# Side-chain replacements in a nanobody against SBA7_120042

The target was nucleoid-associated protein SBA7_120042 from Acidobacteriota.

Target sequence: MGGLNLQELMSQAKKQYEVLQKKMEQIVVEGSSGGGSVVVKMDGRKQVLSVKIEPEAVKGGDVEMLQDLVAAAINGAGRRVDEAMQSSVGGMLGGMGLPGM

Starting nanobody, numbered sequentially along the chain: QVQLVESVGGLVQPGDSLRLSCAASGPTRRYVIWAWFRQVPGKEREFVSHILFYGKTNYADSVEGRFTISRDSAKRTVYLQMNTLAPEDTAAYYCAAGFPSDEDPRSPEAYDSWGQGTLVTVSS

Folding the sequences together gives this model.
Amino acid sequence: MGGLNLQELMSQAKKQYEVLQKKMEQIVVEGSSGGGSVVVKMDGRKQVLSVKIEPEAVKGGDVEMLQDLVAAAINGAGRRVDEAMQSSVGGMLGGMGLPGM
Amino acid sequence: QVQLVESVGGLVQPGDSLRLSCAASGPTRRYVIWAWFRQVPGKEREFVSHILFYGKTNYADSVEGRFTISRDSAKRTVYLQMNTLAPEDTAAYYCAAGFPSDEDPRSPEAYDSWGQGTLVTVSS
Repeated sequence: MGGLNLQELMSQAKKQYEVLQKKMEQIVVEGSSGGGSVVVKMDGRKQVLSVKIEPEAVKGGDVEMLQDLVAAAINGAGRRVDEAMQSSVGGMLGGMGLPGM
Repeated sequence: QVQLVESVGGLVQPGDSLRLSCAASGPTRRYVIWAWFRQVPGKEREFVSHILFYGKTNYADSVEGRFTISRDSAKRTVYLQMNTLAPEDTAAYYCAAGFPSDEDPRSPEAYDSWGQGTLVTVSS
């Protein structure tokens, strides 16, 4: 097999996967909604790291509106993760030199 | 979809005041920000003011201190009180409503619904 056996190919794939996971954890983005009323931080694994809500946005007691704002901010952060991952992961996968690629 | 209708504008003299209103019909549960923009023919729509659902307001530098945005949620109406009008305030005024995610709320892209516009003319 061109100088590599199957176990060596799997070991190299595992190492590249671990590098990818570490890079994903280092990607941090923000999504917002309602002109900054809610701001969400998210990492490349799409873990929500924090939610910030303007205190004045809470005072009105409109729970349904606040829920919609939070959902919009989370979804916005998720889209920004996808964009960051496409540029970072695409470059990384291309640079890893996987067989058949 | 929200239907937005501005009040009739007018022809006024420099230094005069004018109050615009914008009445909404249809659902409002998705809108958290209301705004006024203005447009001179041949130019892009210019941000004038906006108000968030909890009452926070922002103004363009050119109108701050002269214009006041307010909202009556029970009447589903947004107002723009324009004081100390000058010829440079002559424009078509548009009300707008939106639920921006990451869009800049001073940009038209942040808004989903727009009124037809109303002309305000300040004589020179």

All structures and outcomes described here were computed, and none was measured.

## P105K

In the nanobody's CDR3, P105 rested against G35 of a target loop. The P105K variant was built from the starting design, the first incumbent, and was predicted to be the weaker binder. It could not be placed reliably on the target. Proline's compact, rigid ring may have suited this glycine surface better than a long, charged lysine.

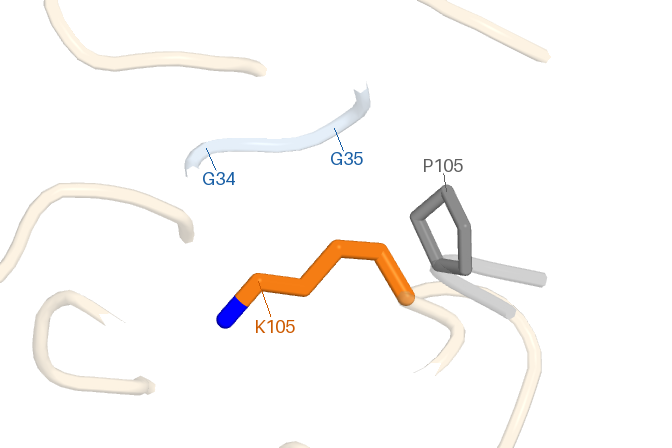
P105K beside target G34 and G35, with the old side chain gray, the new one orange and target residues blue. These views use one predicted model apiece and draw its polar contacts as dashes; the text counts only contacts that most of the models share.

## R29M + V32T + L52F

In CDR1, R29 had no lasting contact and V32 lay against the target's helical M65 and L69; L52 in CDR2 grazed target G34 and S37. This variant was expected to bind less avidly than the incumbent.

M29 remained unengaged, T32 kept only M65, and F52 pressed on target G34 and G35. Binder Y54 gained a hydrogen bond to S37, while P100 gave up its backbone bond to target G34 and displaced F99 from target D68 and L69. A polar threonine or a bulky phenylalanine may have fitted poorly.

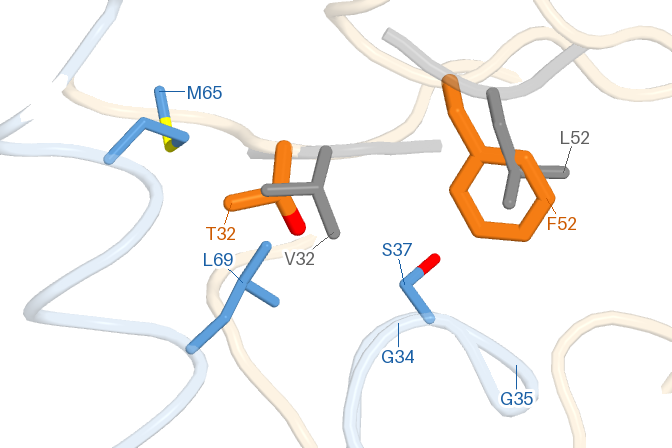
V32T and L52F with target G34, G35, S37, M65 and L69.

## S101P

CDR3 residue S101 lightly touched target S32, S33, G34, A72 and R79. With proline there, predicted binding deteriorated, and no dependable binding geometry emerged. Proline restricts the backbone and removes its amide hydrogen, either of which could have hindered a close approach to the target's strand and loop.

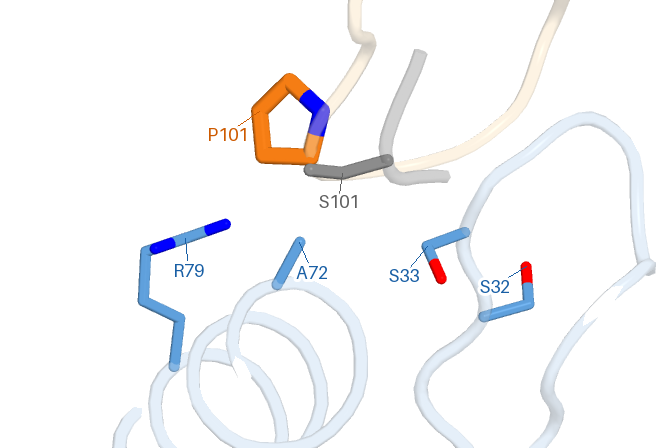
S101P with target S32, S33, A72 and R79.

## V32L + F53I + S101M

Binder V32 and F53 shared target M65 and L69, with F53 also reaching A57, while S101 skimmed the S32–G34 stretch. Under these replacements, computed affinity fell steeply, and the nanobody's placement became uncertain. All three new side chains were nonpolar, so hydrophobicity alone apparently did not suffice. Losing the flat ring of F53 was one possible cause.

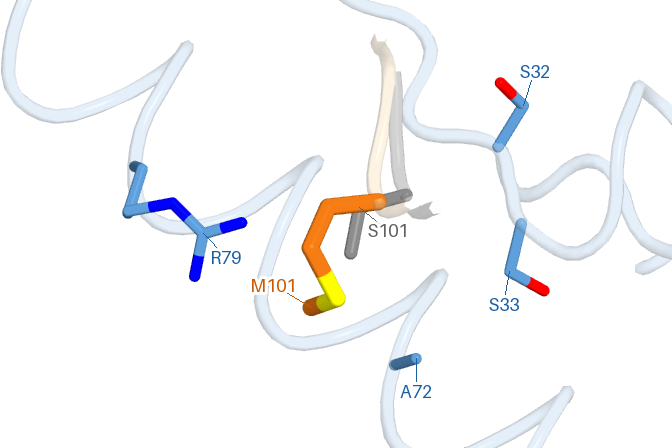
S101M with target S32, S33, A72 and R79, the variant laid onto the earlier design's pose.

## Y54N + P100N + D102T

Binder Y54 lay on target E56 and A57, and P100 shared a backbone hydrogen bond with G34. Binder D102 hydrogen-bonded to target S32, including its backbone, and packed against R80 in a salt bridge. The predicted effect on binding was severely detrimental, leaving no credible complex. An aromatic ring, a backbone constraint and a negative charge had gone together, so their costs could not be separated.

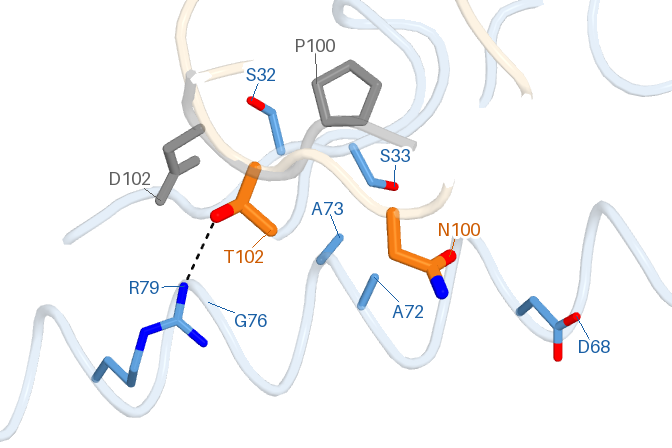
D102T and P100N with target S32, S33, D68, A72, G76 and R79.

## V32A + S101D

Binder V32 covered target M65 and L69, and S101 sat loosely near S33 and R79. The variant was modelled as neither stronger nor weaker than the incumbent, which stayed.

D101 formed a salt bridge with target R79 and a backbone hydrogen bond with S33. Binder A32 only brushed G34, M65 and L69, while its neighbor I33 settled against G34. The polar gains may have offset reduced nonpolar packing.

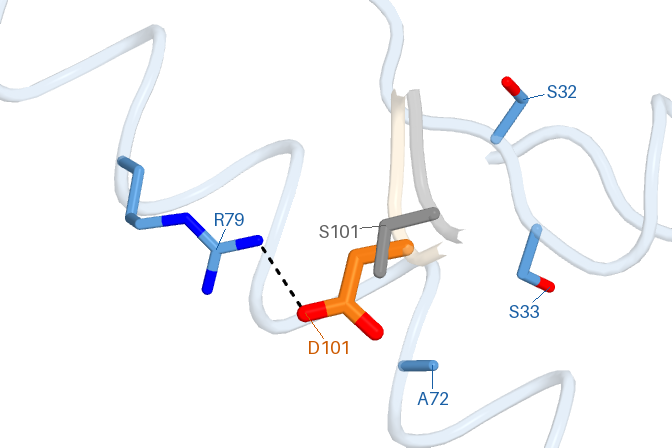
S101D with target S32, S33, A72 and R79.

## F99W + D102E

In CDR3, F99 leaned on target D68 and L69, while D102 engaged S32 and R80. This variant was expected to bind about as well as the incumbent and was not retained.

W99 lost regular contact, leaving D68 and L69 to binder P100, and the backbone bond to target G34 passed from P100 to S101. E102 met target G76 and paired with R79. The loop appeared able to exchange partners while still offering an acid to an arginine.

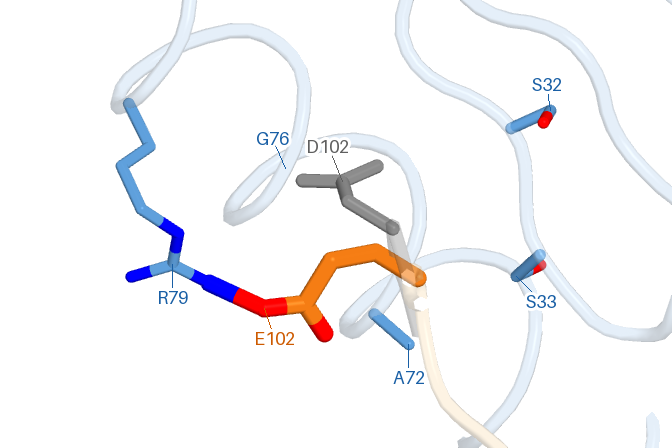
D102E with target S32, S33, A72, G76 and R79, the old binder laid onto the new pose.

## F53L + P100L

Binder F53 spanned target A57, M65 and L69, and P100 was hydrogen-bonded through its backbone to G34. Predicted binding deteriorated sharply, with no trustworthy orientation on the target. Leucine preserved nonpolar character but supplied neither an aromatic face nor proline's rigidity, and either loss could have mattered.

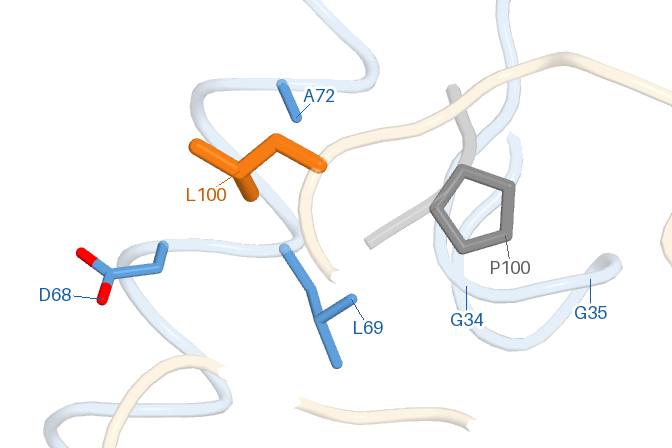
P100L with target G34, G35, D68, L69 and A72, the variant laid onto the earlier design's pose.

## V32I + S101D

The outgoing binder residues were V32, on target M65 and L69, and S101, loosely adjoining S33 and R79. Under this pair, modelled affinity moved downward.

I32 contacted target G34 and M65 but not L69. D101 made only glancing contacts, without its earlier salt bridge, although binder R29 paired with target E64. Since S101D had been neutral alongside alanine, the comparison suggested that the smaller residue suited binder position 32 better.

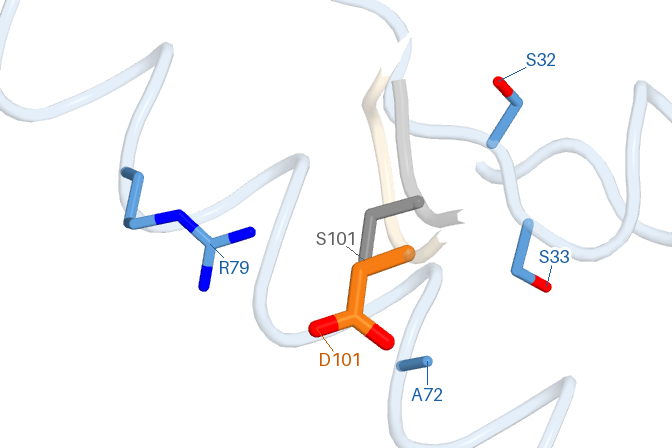
S101D with target S32, S33, A72 and R79.

## L52Y + F99W

Binder L52 grazed target G34 and S37, and F99 rested on D68 and L69. The computed effect on binding was detrimental.

Y52 lay against target G34 and G35 and hydrogen-bonded to the G35 backbone. W99 disengaged, and binder P100 again traded its G34 bond for D68 and L69. Because F99W had appeared in a neutral design, suspicion fell on the ring at position 52, whose added contacts may not have repaid its bulk.

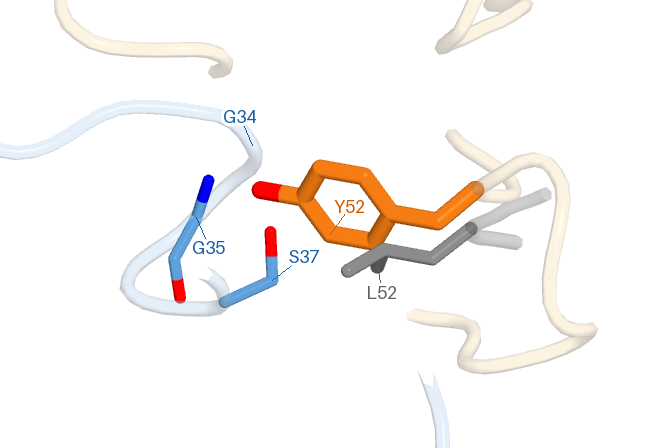
L52Y with target G34, G35 and S37.

## L52E + Y54N + S101P

Binder L52 and S101 both touched lightly around target G34, while Y54 covered E56 and A57. The variant was predicted to be much the weaker binder and had no well-defined position on the target. S101P had already been unfavorable alone; removing the tyrosine ring and adding an acid near the glycine loop may have compounded the loss.

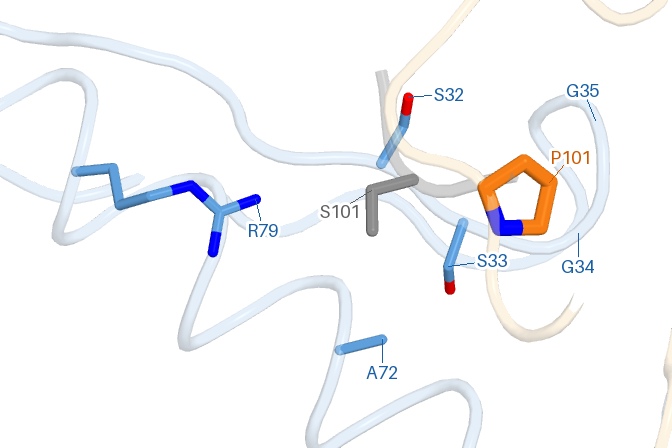
S101P with target S32, S33, G34, G35, A72 and R79.

## R29S + F99L + S101N

Binder R29 had no persistent partner, F99 contacted target D68 and L69, and S101 skimmed S32–G34, A72 and R79. This variant was expected to bind more avidly and became the incumbent, carrying all three replacements forward.

Neither S29 nor L99 made sustained contact, and N101 touched only lightly. Binder P100 moved onto D68 and L69 and released its G34 bond. That shift had also occurred in unsuccessful designs, so the contacts did not explain the gain.

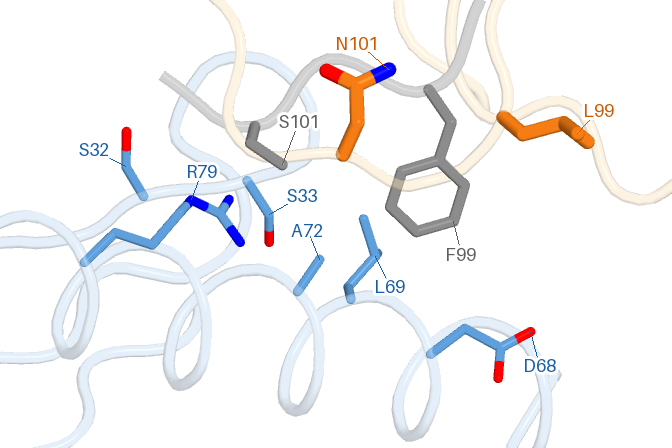
S101N and F99L with target S32, S33, D68, L69, A72 and R79.

## Y31A + D102H + P105N

In the new incumbent, CDR1 residue Y31 brushed target M65, D102 lay on G76 and paired with R79, and P105 rested on G35. Predicted binding deteriorated markedly.

A31 still brushed M65, but H102 merely grazed target S32 and S33, and N105 lost its hold. A new salt bridge from binder E103 to target R80 did not compensate. Loss of both the acid at 102 and the proline contact offered a plausible explanation.

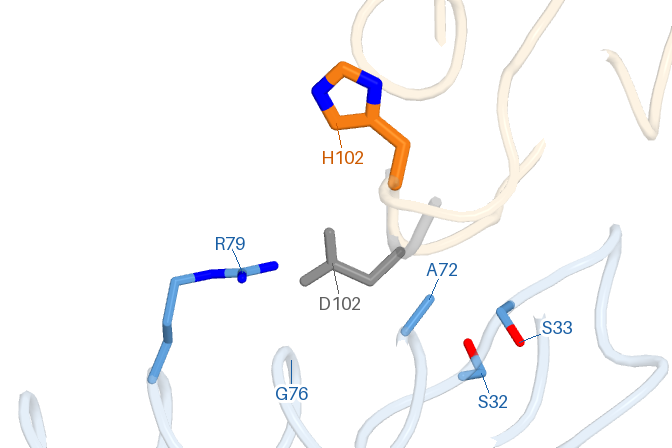
D102H with target S32, S33, A72, G76 and R79.

## Y31N + Y54D

Binder Y31 only skirted target M65, whereas Y54 lay against E56 and A57. Under these replacements, computed affinity dropped far below the incumbent's, and no convincing complex was obtained. Aspartate removed the ring and brought negative charge toward target E54 and E56, a likely mismatch, although Y31N could also have contributed.

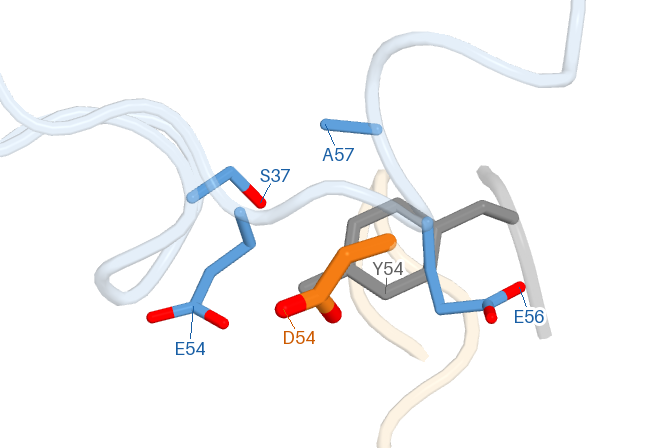
Binder Y54D with target S37, E54, E56 and A57.

## G98A

G98, in CDR3, had no regular contact with the target. The predicted effect of alanine on binding was favorable, and G98A was carried forward.

A98 likewise stayed clear of the target, but binder I33 gained contact with G34. The benefit was presumably indirect: alanine allows fewer backbone conformations than glycine and may have steadied the loop or its packing against CDR1.

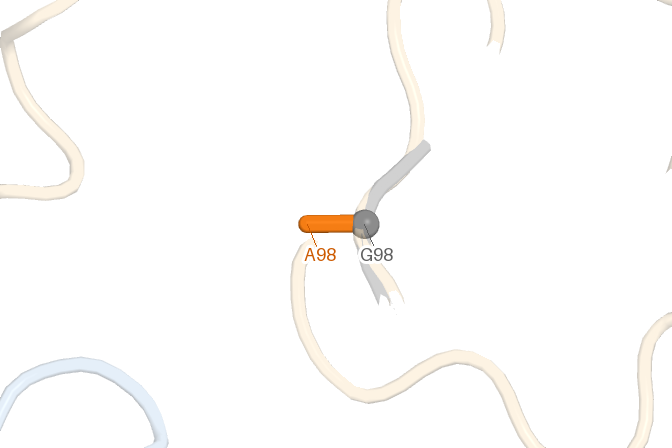
G98A, with no target residue close enough to be drawn.

## V32A + D104S

Binder V32 still touched target M65 and L69, while D104 in CDR3 had no stable partner. The variant was predicted to be the stronger binder and became the incumbent.

A32 retained M65, and S104 remained unengaged. Binder N101 gained a backbone hydrogen bond with target G34, and D102 added a salt bridge to R80 alongside that to R79. The smaller side chain or the removal of a nearby charge may have let CDR3 seat better; neither replacement was tested alone.

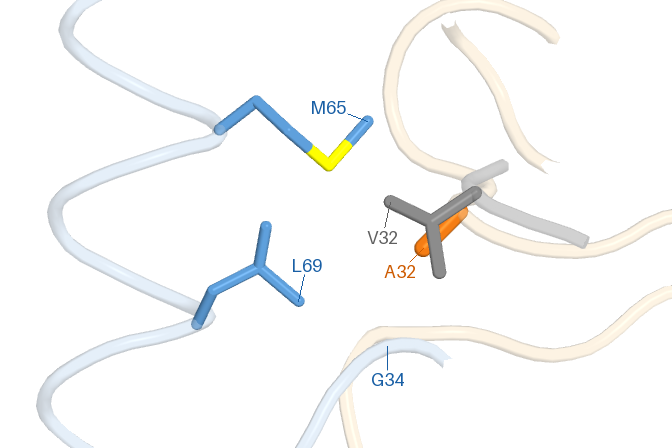
V32A with target G34, M65 and L69.

## S29R + L52F + Y54R

Binder S29 lightly touched target D62 and M65, L52 grazed G34, G35 and S37, and Y54 covered E56 and A57. This variant was expected to bind far less avidly than the incumbent.

R29 only brushed M65. F52 pressed on G34 and G35, while binder I33 lost G34. R54 kept E56, without a salt bridge, and lost A57. Opposite charge apparently did not substitute for tyrosine's packing, and phenylalanine may have crowded the glycine loop.

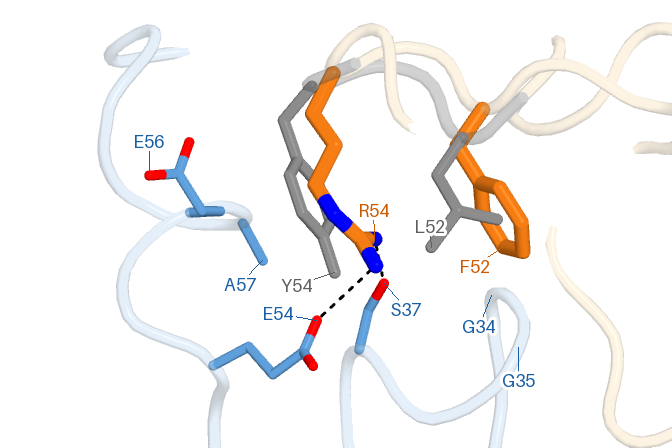
Y54R and L52F with target G34, G35, S37, E54, E56 and A57.

## L52V + F53Y + D102E

Binder L52 skimmed target G34, G35 and S37, F53 spanned A57, M65 and L69, and D102 lay on G76 while bridging R79 and R80. Predicted binding held steady, and the incumbent stayed.

V52 touched only lightly. Y53 kept M65 and L69 and hydrogen-bonded to the A57 backbone, while binder Y54 gained packing and a hydrogen bond with target S37. E102 kept G76 and R79 but lost R80. These conservative replacements seemed to balance gains against losses.

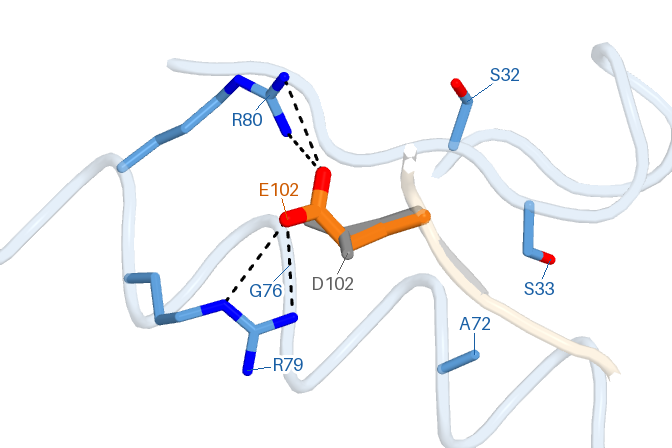
D102E with target S32, S33, A72, G76, R79 and R80.

## The resulting nanobody

The best design carried R29S + V32A + G98A + F99L + S101N + D104S. It was predicted to bind far better than the start, with moderate confidence in its interface.

Final sequence: QVQLVESVGGLVQPGDSLRLSCAASGPTSRYAIWAWFRQVPGKEREFVSHILFYGKTNYADSVEGRFTISRDSAKRTVYLQMNTLAPEDTAAYYCAAALPNDESPRSPEAYDSWGQGTLVTVSS

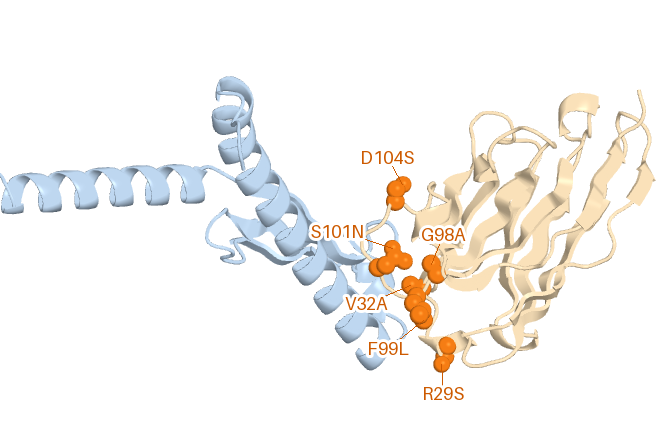
The final complex, with the target pale blue, the binder pale orange and side chains differing from the start as orange spheres.

## What the predictions favored

On the target's helical surface, the predictions favored aromatic side chains at binder 53, over A57, M65 and L69, and at 54, over E56 and A57. Phenylalanine or tyrosine served at 53, whereas every design that replaced Y54 fared far worse, always with other changes present. Small A32 against target M65, P100 against D68 and L69, and a salt bridge from binder R30 to D68 completed this region.

Along the target's G34–G35 loop, the models favored close contact from binder I33 and P105 and a backbone hydrogen bond from N101. Binder 102 was best kept acidic for target R79 and R80, with aspartate reaching both. Alanine at binder 98 helped without touching the target.

The clearest replacements to avoid were proline at binder 101 and lysine at 105, each unfavorable alone. Combined replacements also argued against aromatic bulk at 52, aliphatic residues at 53, side chains larger than valine at 32, and loss of P100 or the acid at 102.